# Fitting a minibinder to a Hymenobacter HEAT repeat protein

The surface covered by the binder runs across a row of helices in a HEAT repeat domain-containing protein from Hymenobacter. It has an aromatic, largely nonpolar middle flanked by polar and charged side chains. The 80-residue minibinder lay across it with its first helix.

Target: MPSSSVAPLQALVFVEDWPIARSAFQQLTALGSSEVVAFYLSLLEHPNALLRNQAAYGLADIGNPQAVPALLRAIFKPEHVDNNGSIVYALLQFDCADLLEEIMLIIFYHGAEASFTANVALQEQAFNVTLAQKISIQHHWQLVKANPSEAVVSLGIDYLDEVLDELFEGV

Starting binder: KILRFLLNKLKFLFFKLARLIYQEGGIPEDPDRTPFDIFEEFKENPEKFPDPSEEIQELIEEMIEVEDAIEEEEEEEEEE

The predicted pose of the binder on its target:
């Protein structure tokens, strides 16, 4: 059950006056309790993208790694694929060492903001790359190169070839 | 490859700036302005941006650092 100090703030995130709702998000994130984490997790699939984005930023600021599965689920929800850049950014504030396949799928198939955001992770994080991930990513990359998105073209096909060669070195 | 990564990172930061401006309302709306136009105006006339959020200020500082790094990489390539 939410405490008395959390429940009023939870109600305020839904008001139409954005400065009030934004202040409520800031105060909830500062509390950072397990109640706040659970509330933000419930917002990640809300139809309103503003609420999803603020919840994702809040989860990243709190830093509880239990958020990672819910962030991934929200990112890969089909109706979010072209409008999930803020959630991808939030995911990348966590340890993504085991998530190279998910990151590459975002780069290959999602919208431009998400693709450019996920690409930053390839330089900033270290990955535990398995042979199974390598095979799956290479398969997707061959399909994508045959009909690349505007985002993949803009990132640079030769650039992505080089990045993948480096990531797969020794694998 | 380093230069390409920095250019791609700058483009990511411009996407992030556009989203923050829309969500936070800390910079005046102008439908003909791009995030690049806003970034350039902020660098030259920061006093025209009353009450930008800390997040927007930090983002613009990061974007300037990336631009400086891009300039350094371009100079190194010319000096080969």
């Amino acid at each position: 059950m939410p405490s008395s100090s959390v429940a009023p703030l939870q109600a305020l995130v839904f008001v139409e006056d954005w400065p009030i709702a934004r202040s409520a998000f800031q105060q909830l994130t500062a509390l950072g309790s397990s109640e706040v984490v659970a509330f933000y997790l419930s917002l990640l699939e809300h139809p309103n993208a503003l609420l999803r984005n603020q919840a994702a930023y809040g989860l990243a600021d709190i830093g509880n790694p239990q958020a990672v599965p819910a962030l991934l689920r929200a990112i890969f929800k089909p109706e979010h694929v072209d409008n999930n850049g803020s959630i991808v950014y939030a995911l990348l504030q966590f340890d993504c060492a085991d998530l190279l396949e998910e990151i590459m799928l975002i780069i290959f198939y999602h919208g431009a903001e998400a693709s450019f955001t996920a690409n930053v992770a390839l330089q900033e994080q270290a990955f535990n790359v398995t042979l199974a991930q390598k095979i799956s990513i290479q398969h997707h990359w061959q399909l994508v190169k045959a009909n690349p998105s505007e985002a993949v073209v803009s990132l640079g096909i030769d650039y992505l070839d080089e990045v993948l060669d480096e990531l797969f070195e020794g694998v | 490859k380093i230069l390409r990564f920095l250019l791609n990172k700058l483009k990511f930061l411009f996407f992030k700036l556009a989203r923050l401006i829309y969500q936070e309302g800390g910079i005046p709306e102008d439908p003909d302005r791009t995030p690049f136009d806003i970034f350039e105006e902020f660098k030259e006339n920061p006093e025209k941006f009353p009450d930008p959020s800390e997040e927007i200020q930090e983002l613009i500082e990061e974007m300037i650092e990336v631009e400086d790094a891009i300039e350094e990489e371009e100079e190194e390539e010319e000096e080969e």

All structures and binding changes here were computed, not measured, and reflect how a structure prediction model judged each interface. Each variant was built on the running best and compared with it. Mutations always refer to the binder.

## 1. Asn8 to Glu, Phe15 to Met

Asn8 rested against the target's Phe116 and Leu155 and hydrogen-bonded to the Leu155 backbone, while Phe15 lay over target Ala112 and Glu113. From what the model said, the pair likely diminished binding. The variant could not be placed reliably. Losing either the short amide or the broad ring might have loosened the fit.

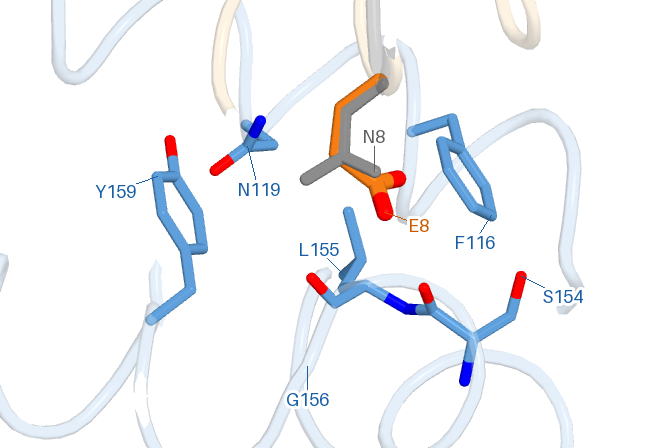
Asn8 to Glu, overlaid on the earlier pose near target Phe116 and Leu155, with the old side chain gray, the new one orange and target residues blue. These views use one predicted model apiece and draw its polar contacts as dashes; the description keeps to bonds found in a majority of the models.

## 2. Arg19 to Thr, Gln23 to Ser

Arg19 hydrogen-bonded to target Ser86 and formed a salt bridge with Glu113. Gln23 reached the target's Trp18, Leu50 and Gln54. The mutations made predicted binding weaker. No dependable pose emerged, perhaps because the new side chains were too short to reach those partners.

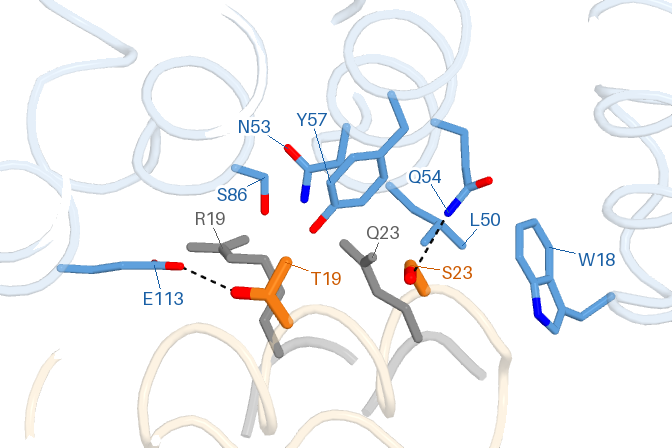
Arg19 to Thr and Gln23 to Ser, with target Gln54, Ser86 and Glu113.

## 3. Phe5 to Arg, Arg19 to Phe

Phe5 sat against target Val120 and Gln123, and Arg19 held its polar links to target Ser86 and Glu113. This exchange boosted predicted affinity, and both mutations were carried forward.

Arg5 lay along the target's Tyr159 and paired with Glu166, contacts that binder Lys1 gave up. Binder Lys9 also lost its salt bridge to target Glu124, while Phe19 settled against target Tyr57. A cation beside an acid and a ring beside a ring both make chemical sense, though their contributions could not be separated.

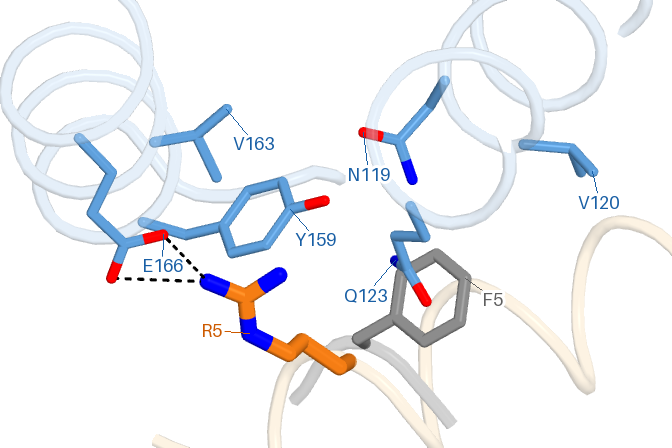
Phe5 to Arg, with target Val120, Gln123, Tyr159 and Glu166.

## 4. Arg4 to Pro, Lys11 to Glu, Glu24 to Tyr

Arg4 hydrogen-bonded to the backbone of target Ser154 and leaned on Tyr159. Lys11 touched target Phe116, and Glu24 grazed target Arg22. In this variant, the modelled interaction was greatly weakened.

Most contacts survived and binder Lys9 regained its salt bridge, but Pro4 lacked the bond to Ser154. Proline cannot donate a hydrogen bond and can disturb a helix, making it a plausible culprit among the three.

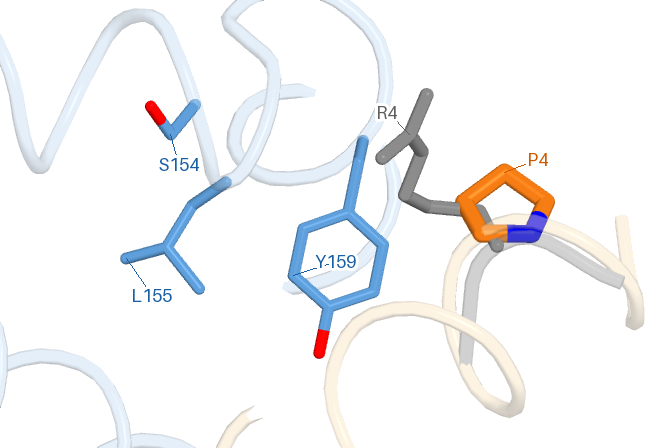
Arg4 to Pro, with target Ser154, Leu155 and Tyr159.

## 5. Phe15 to Met, Phe19 to Leu, Tyr22 to Phe

Phe15 covered the target's Ala112, Glu113 and Phe116, Phe19 met its Tyr57, and Tyr22 brushed its Leu50. Against the running best, the variant ranked far lower for predicted binding. It had no trustworthy pose, suggesting that hydrophobicity alone may not replace the shape of two flat rings.

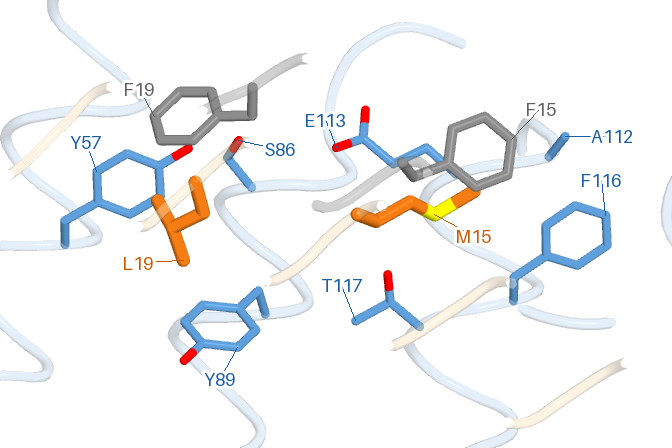
Phe15 to Met and Phe19 to Leu, with target Tyr57, Glu113 and Phe116.

## 6. Phe12 to Gln, Lys16 to Asp, Glu24 to Asp

Phe12 nestled among target Tyr89, Phe116, Thr117 and Val120. Lys16 hydrogen-bonded to that same tyrosine, and Glu24 skimmed target Arg22. According to the model, these mutations likely diminished binding severely. The binder's position became uncertain. A polar amide in the nonpolar center was probably costly, and Asp16 may have been too short for Tyr89.

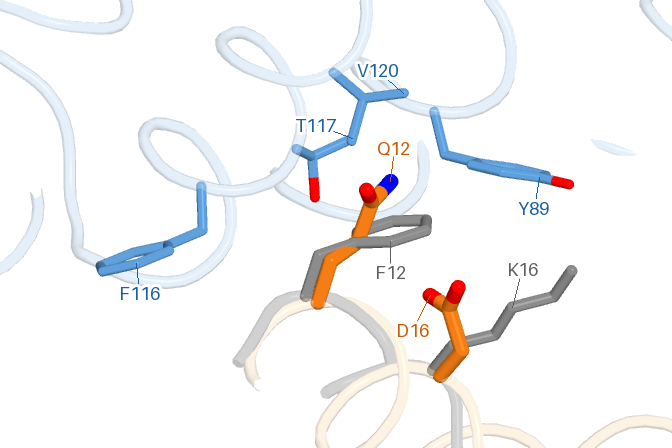
Phe12 to Gln and Lys16 to Asp, overlaid on the earlier pose with target Tyr89, Phe116, Thr117 and Val120.

## 7. Arg5 to Tyr, Phe19 to Leu

Arg5 engaged target Tyr159 and Glu166, and Phe19 rested on target Tyr57. Replacing them made computed binding much weaker. The model found no convincing arrangement. Tyrosine cannot form the salt bridge and leucine offers no aromatic face, so either loss could have mattered.

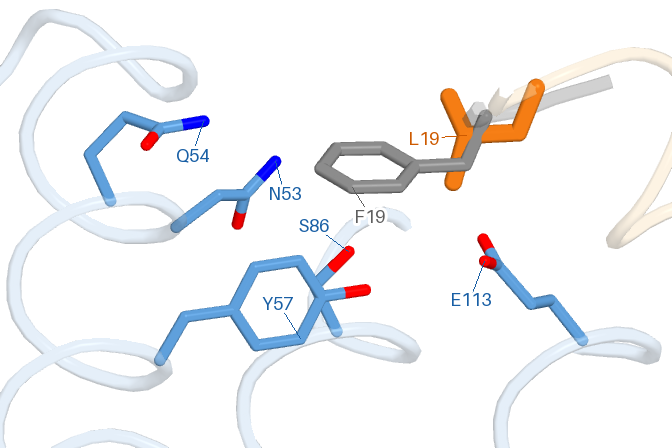
Phe19 to Leu, overlaid on the earlier pose near target Tyr57, Ser86 and Glu113.

## 8. Phe15 to Ile, Gln23 to Lys

Phe15 lay across target Ala112, Glu113 and Phe116, while the backbone of Gln23 hydrogen-bonded to target Trp18. The mutations compromised predicted affinity.

The binder shifted, with Ile15 meeting target Glu113, Phe116 and Thr117, and Lys23 pairing with target Asp61. Binder Lys11 and Phe19 gained contacts, but Asn8 came away from target Phe116. Branched isoleucine may have seated the helix less well, outweighing the new salt bridge.

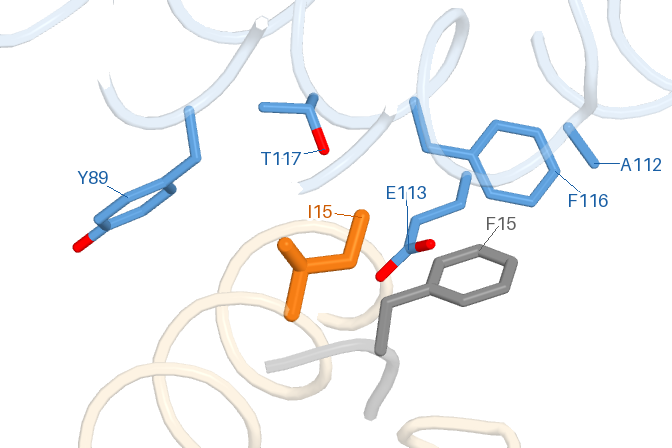
Phe15 to Ile, with target Ala112, Glu113, Phe116 and Thr117.

## 9. Asn8 to Arg, Glu24 to Leu

Asn8 fitted against target Phe116 and Leu155, bonding to the latter's backbone, whereas Glu24 hardly reached target Arg22. The predicted interaction was sharply weakened. As in variant 1, a longer, charged residue at position 8 came with no reliable pose. That both charges fared poorly hints at limited room, although neither was tested alone.

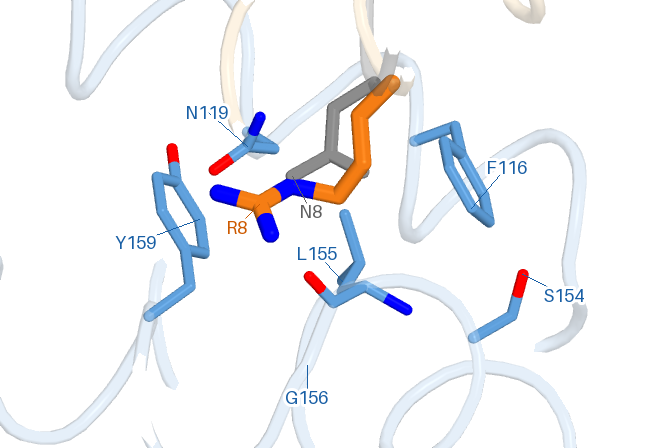
Asn8 to Arg, overlaid on the earlier pose near target Phe116, Asn119 and Leu155.

## 10. Arg5 to His, Lys16 to Val

Arg5 reached target Tyr159 and Glu166, and Lys16 hydrogen-bonded to target Tyr89. The variant ranked well below the running best for computed binding. Its placement was unresolved. Histidine is shorter than arginine and mostly neutral, and valine has no polar tip, so both polar links were probably lost.

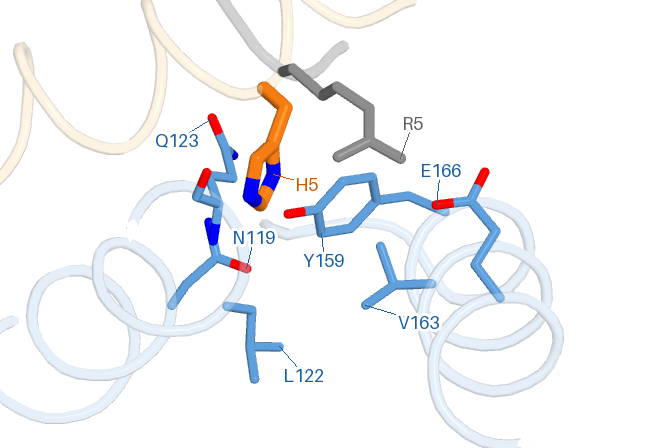
Arg5 to His, overlaid on the earlier pose near target Gln123, Tyr159 and Glu166.

## 11. Glu24 to Gln, Asp32 to Asn

Glu24 only grazed target Arg22, and Asp32 sat in a loop with no persistent target contact. By the model's account, neutralizing both likely diminished binding. The amides were just as peripheral as the acids, so the contacts did not explain the result.

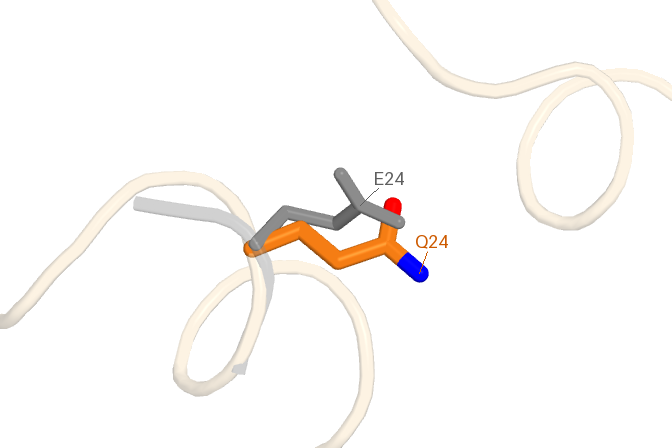
Glu24 to Gln, with the old binder overlaid on the new pose and no target residue close enough to draw.

## 12. Lys1 to Met, Tyr22 to Glu, Gln23 to Lys

Lys1 and Tyr22 made glancing contacts with target Glu162 and Leu50, respectively, and Gln23 bonded through its backbone to target Trp18. These mutations made predicted binding much stronger, and all three entered the running best.

Met1 lay against target Asp158, Tyr159 and Glu162. Glu22 hydrogen-bonded to target Asn53, Tyr57 and Ser86, and through its backbone to the target's Arg22 and Gln54. Lys23 ran along target Tyr57 to pair with Asp61, and Phe19 gained contacts with target Tyr57, Gly85 and Ser86. Both ends of the helix thus appeared better anchored. The Asp61 salt bridge had also formed in variant 8, so it did not guarantee a gain.

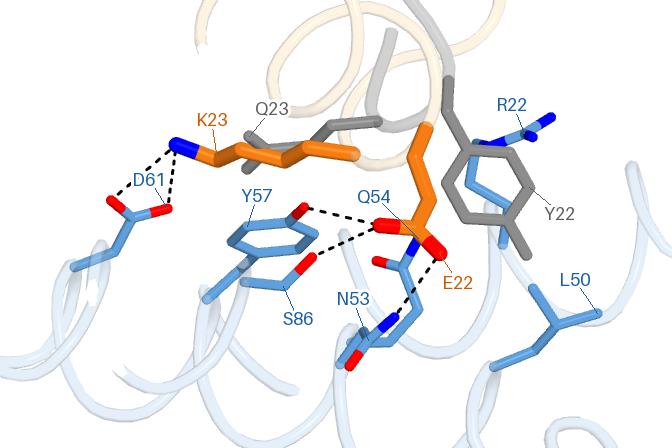
Tyr22 to Glu and Gln23 to Lys, with the old binder overlaid on the new pose near target Asn53, Tyr57, Asp61 and Ser86.

## 13. Lys11 to Gln, Glu22 to Asp

Lys11 rested on target Phe116, and Glu22 centered the network around target Asn53, Tyr57 and Ser86. The mutations largely spared predicted affinity, and the running best was retained.

Gln11 still touched Phe116. Asp22 kept the backbone bonds and the bond to Tyr57 but lost Asn53 and Ser86, suggesting that those two links were dispensable.

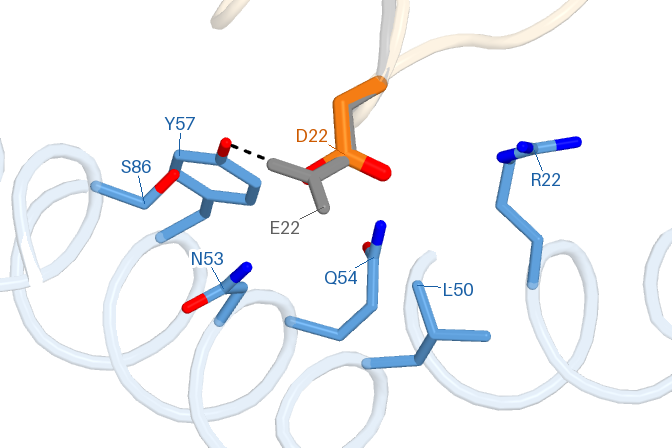
Glu22 to Asp, with target Arg22, Asn53, Gln54, Tyr57 and Ser86.

## 14. Lys11 to Met, Phe12 to Ala, Phe19 to His

Lys11 touched target Phe116, and Phe12 packed against target Tyr89, Thr117 and Val120. Phe19 sat among the target's Tyr57, Gly85, Ser86, Tyr89 and Glu113. In this variant, the modelled interaction was weakened.

Met11 and His19 kept their neighbors, and His19 added hydrogen bonds to Tyr57, Ser86 and Glu113. Ala12, however, scarcely reached the target. The lost central packing seemed the likeliest cause, though burying a more polar ring at position 19 may also have cost something.

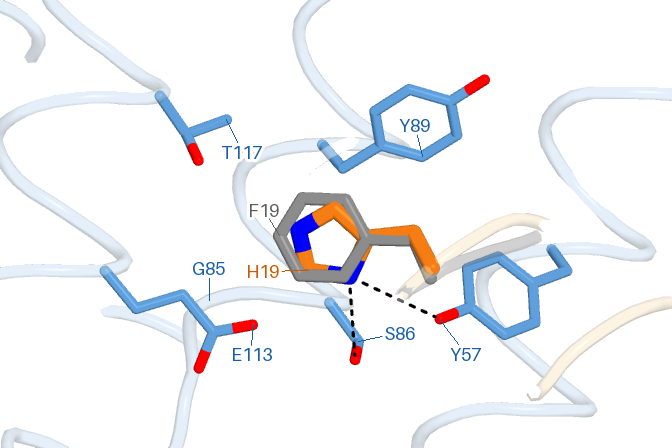
Phe19 to His, with target Tyr57, Ser86, Tyr89 and Glu113.

## 15. Arg4 to Gln, Lys11 to Met

Arg4 bonded to the backbone of target Ser154 and lay against Tyr159, while Lys11 met target Phe116. The variant ranked about level with the running best for predicted binding and was not adopted.

Gln4 bonded to the backbones of both Ser154 and Leu155 on the target, Met11 stayed on Phe116, and binder Arg5 gained a salt bridge to target Glu162. Neither mutated position appeared to need a positive charge.

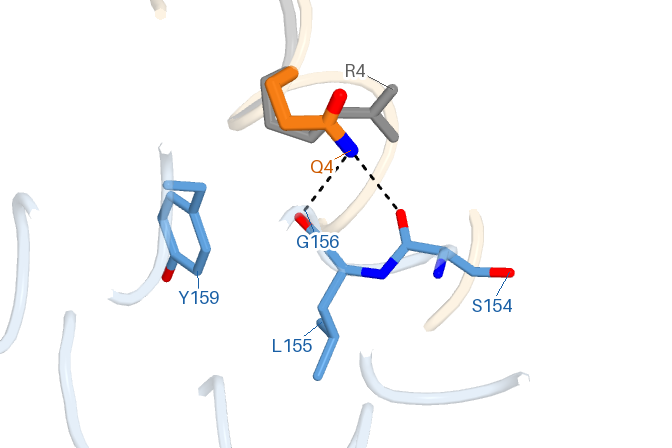
Arg4 to Gln, with target Ser154, Leu155 and Tyr159.

## 16. Lys16 to Arg, Glu22 to Gln

Lys16 lay against target Tyr89, and Glu22 bonded to the target's Arg22, Asn53, Gln54, Tyr57 and Ser86. From the model's results, the pair likely diminished binding greatly.

Arg16 kept the Tyr89 contact, but Gln22 lost the network and only brushed target Trp18 and Asn53. Binder Met1 and Phe19 also shed contacts. Since aspartate had been tolerated, the carboxylate probably mattered more than side-chain length, although a cost from the bulkier Arg16 could not be excluded.

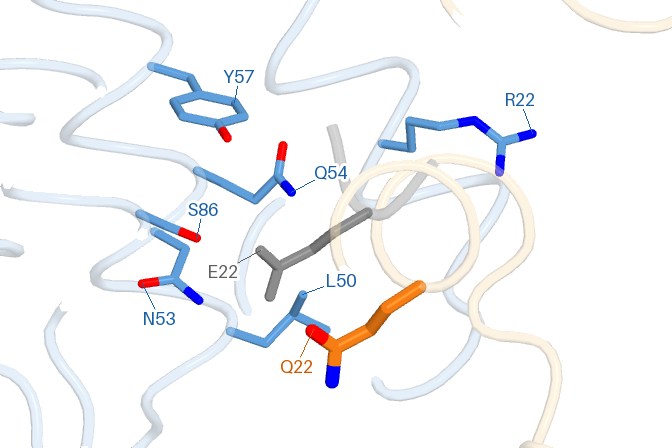
Glu22 to Gln, with target Arg22, Asn53, Gln54, Tyr57 and Ser86.

## The final design

Variant 12 was the overall best, with a confidently modelled interface and far stronger predicted binding than the start. It carried Lys1 to Met, Phe5 to Arg, Arg19 to Phe, Tyr22 to Glu and Gln23 to Lys.

Final binder: MILRRLLNKLKFLFFKLAFLIEKEGGIPEDPDRTPFDIFEEFKENPEKFPDPSEEIQELIEEMIEVEDAIEEEEEEEEEE

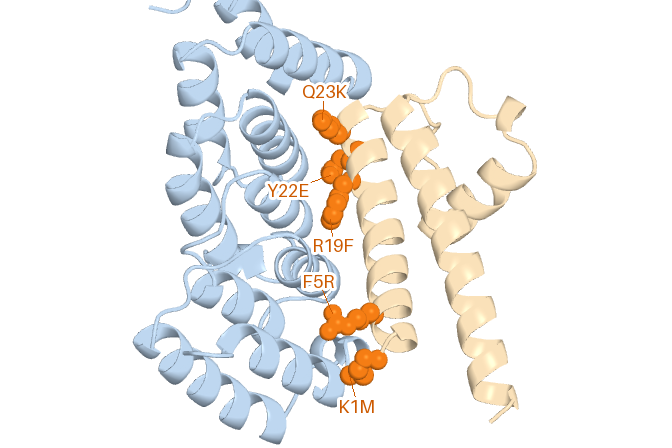
The final complex, with the target pale blue, the binder pale orange and side chains that differ from the start as orange spheres.

## What this target wants

The predictions favor one helix with an aromatic middle and polar anchors at both ends, though these preferences are inferred from mutations made in groups. Binder Phe12, Phe15 and Phe19 carry the middle, covering the target from Val120 and Phe116 across Tyr89 to Tyr57. Compact Asn8 suits the Leu155 backbone beside them, and Lys16 lies on target Tyr89.

Near the binder's N terminus, the model favors Met1 against target Tyr159, a hydrogen-bond donor such as Arg or Gln at position 4, and Arg5 reaching target Glu166. At the far end, it favors Glu or Asp at position 22 and Lys23 facing target Asp61. Position 11 accepts Lys, Gln or Met.

The predictions argue against replacing the central phenylalanines with smaller or nonaromatic residues, putting long charged side chains at position 8 or proline at position 4, and removing the charges at positions 5 and 22.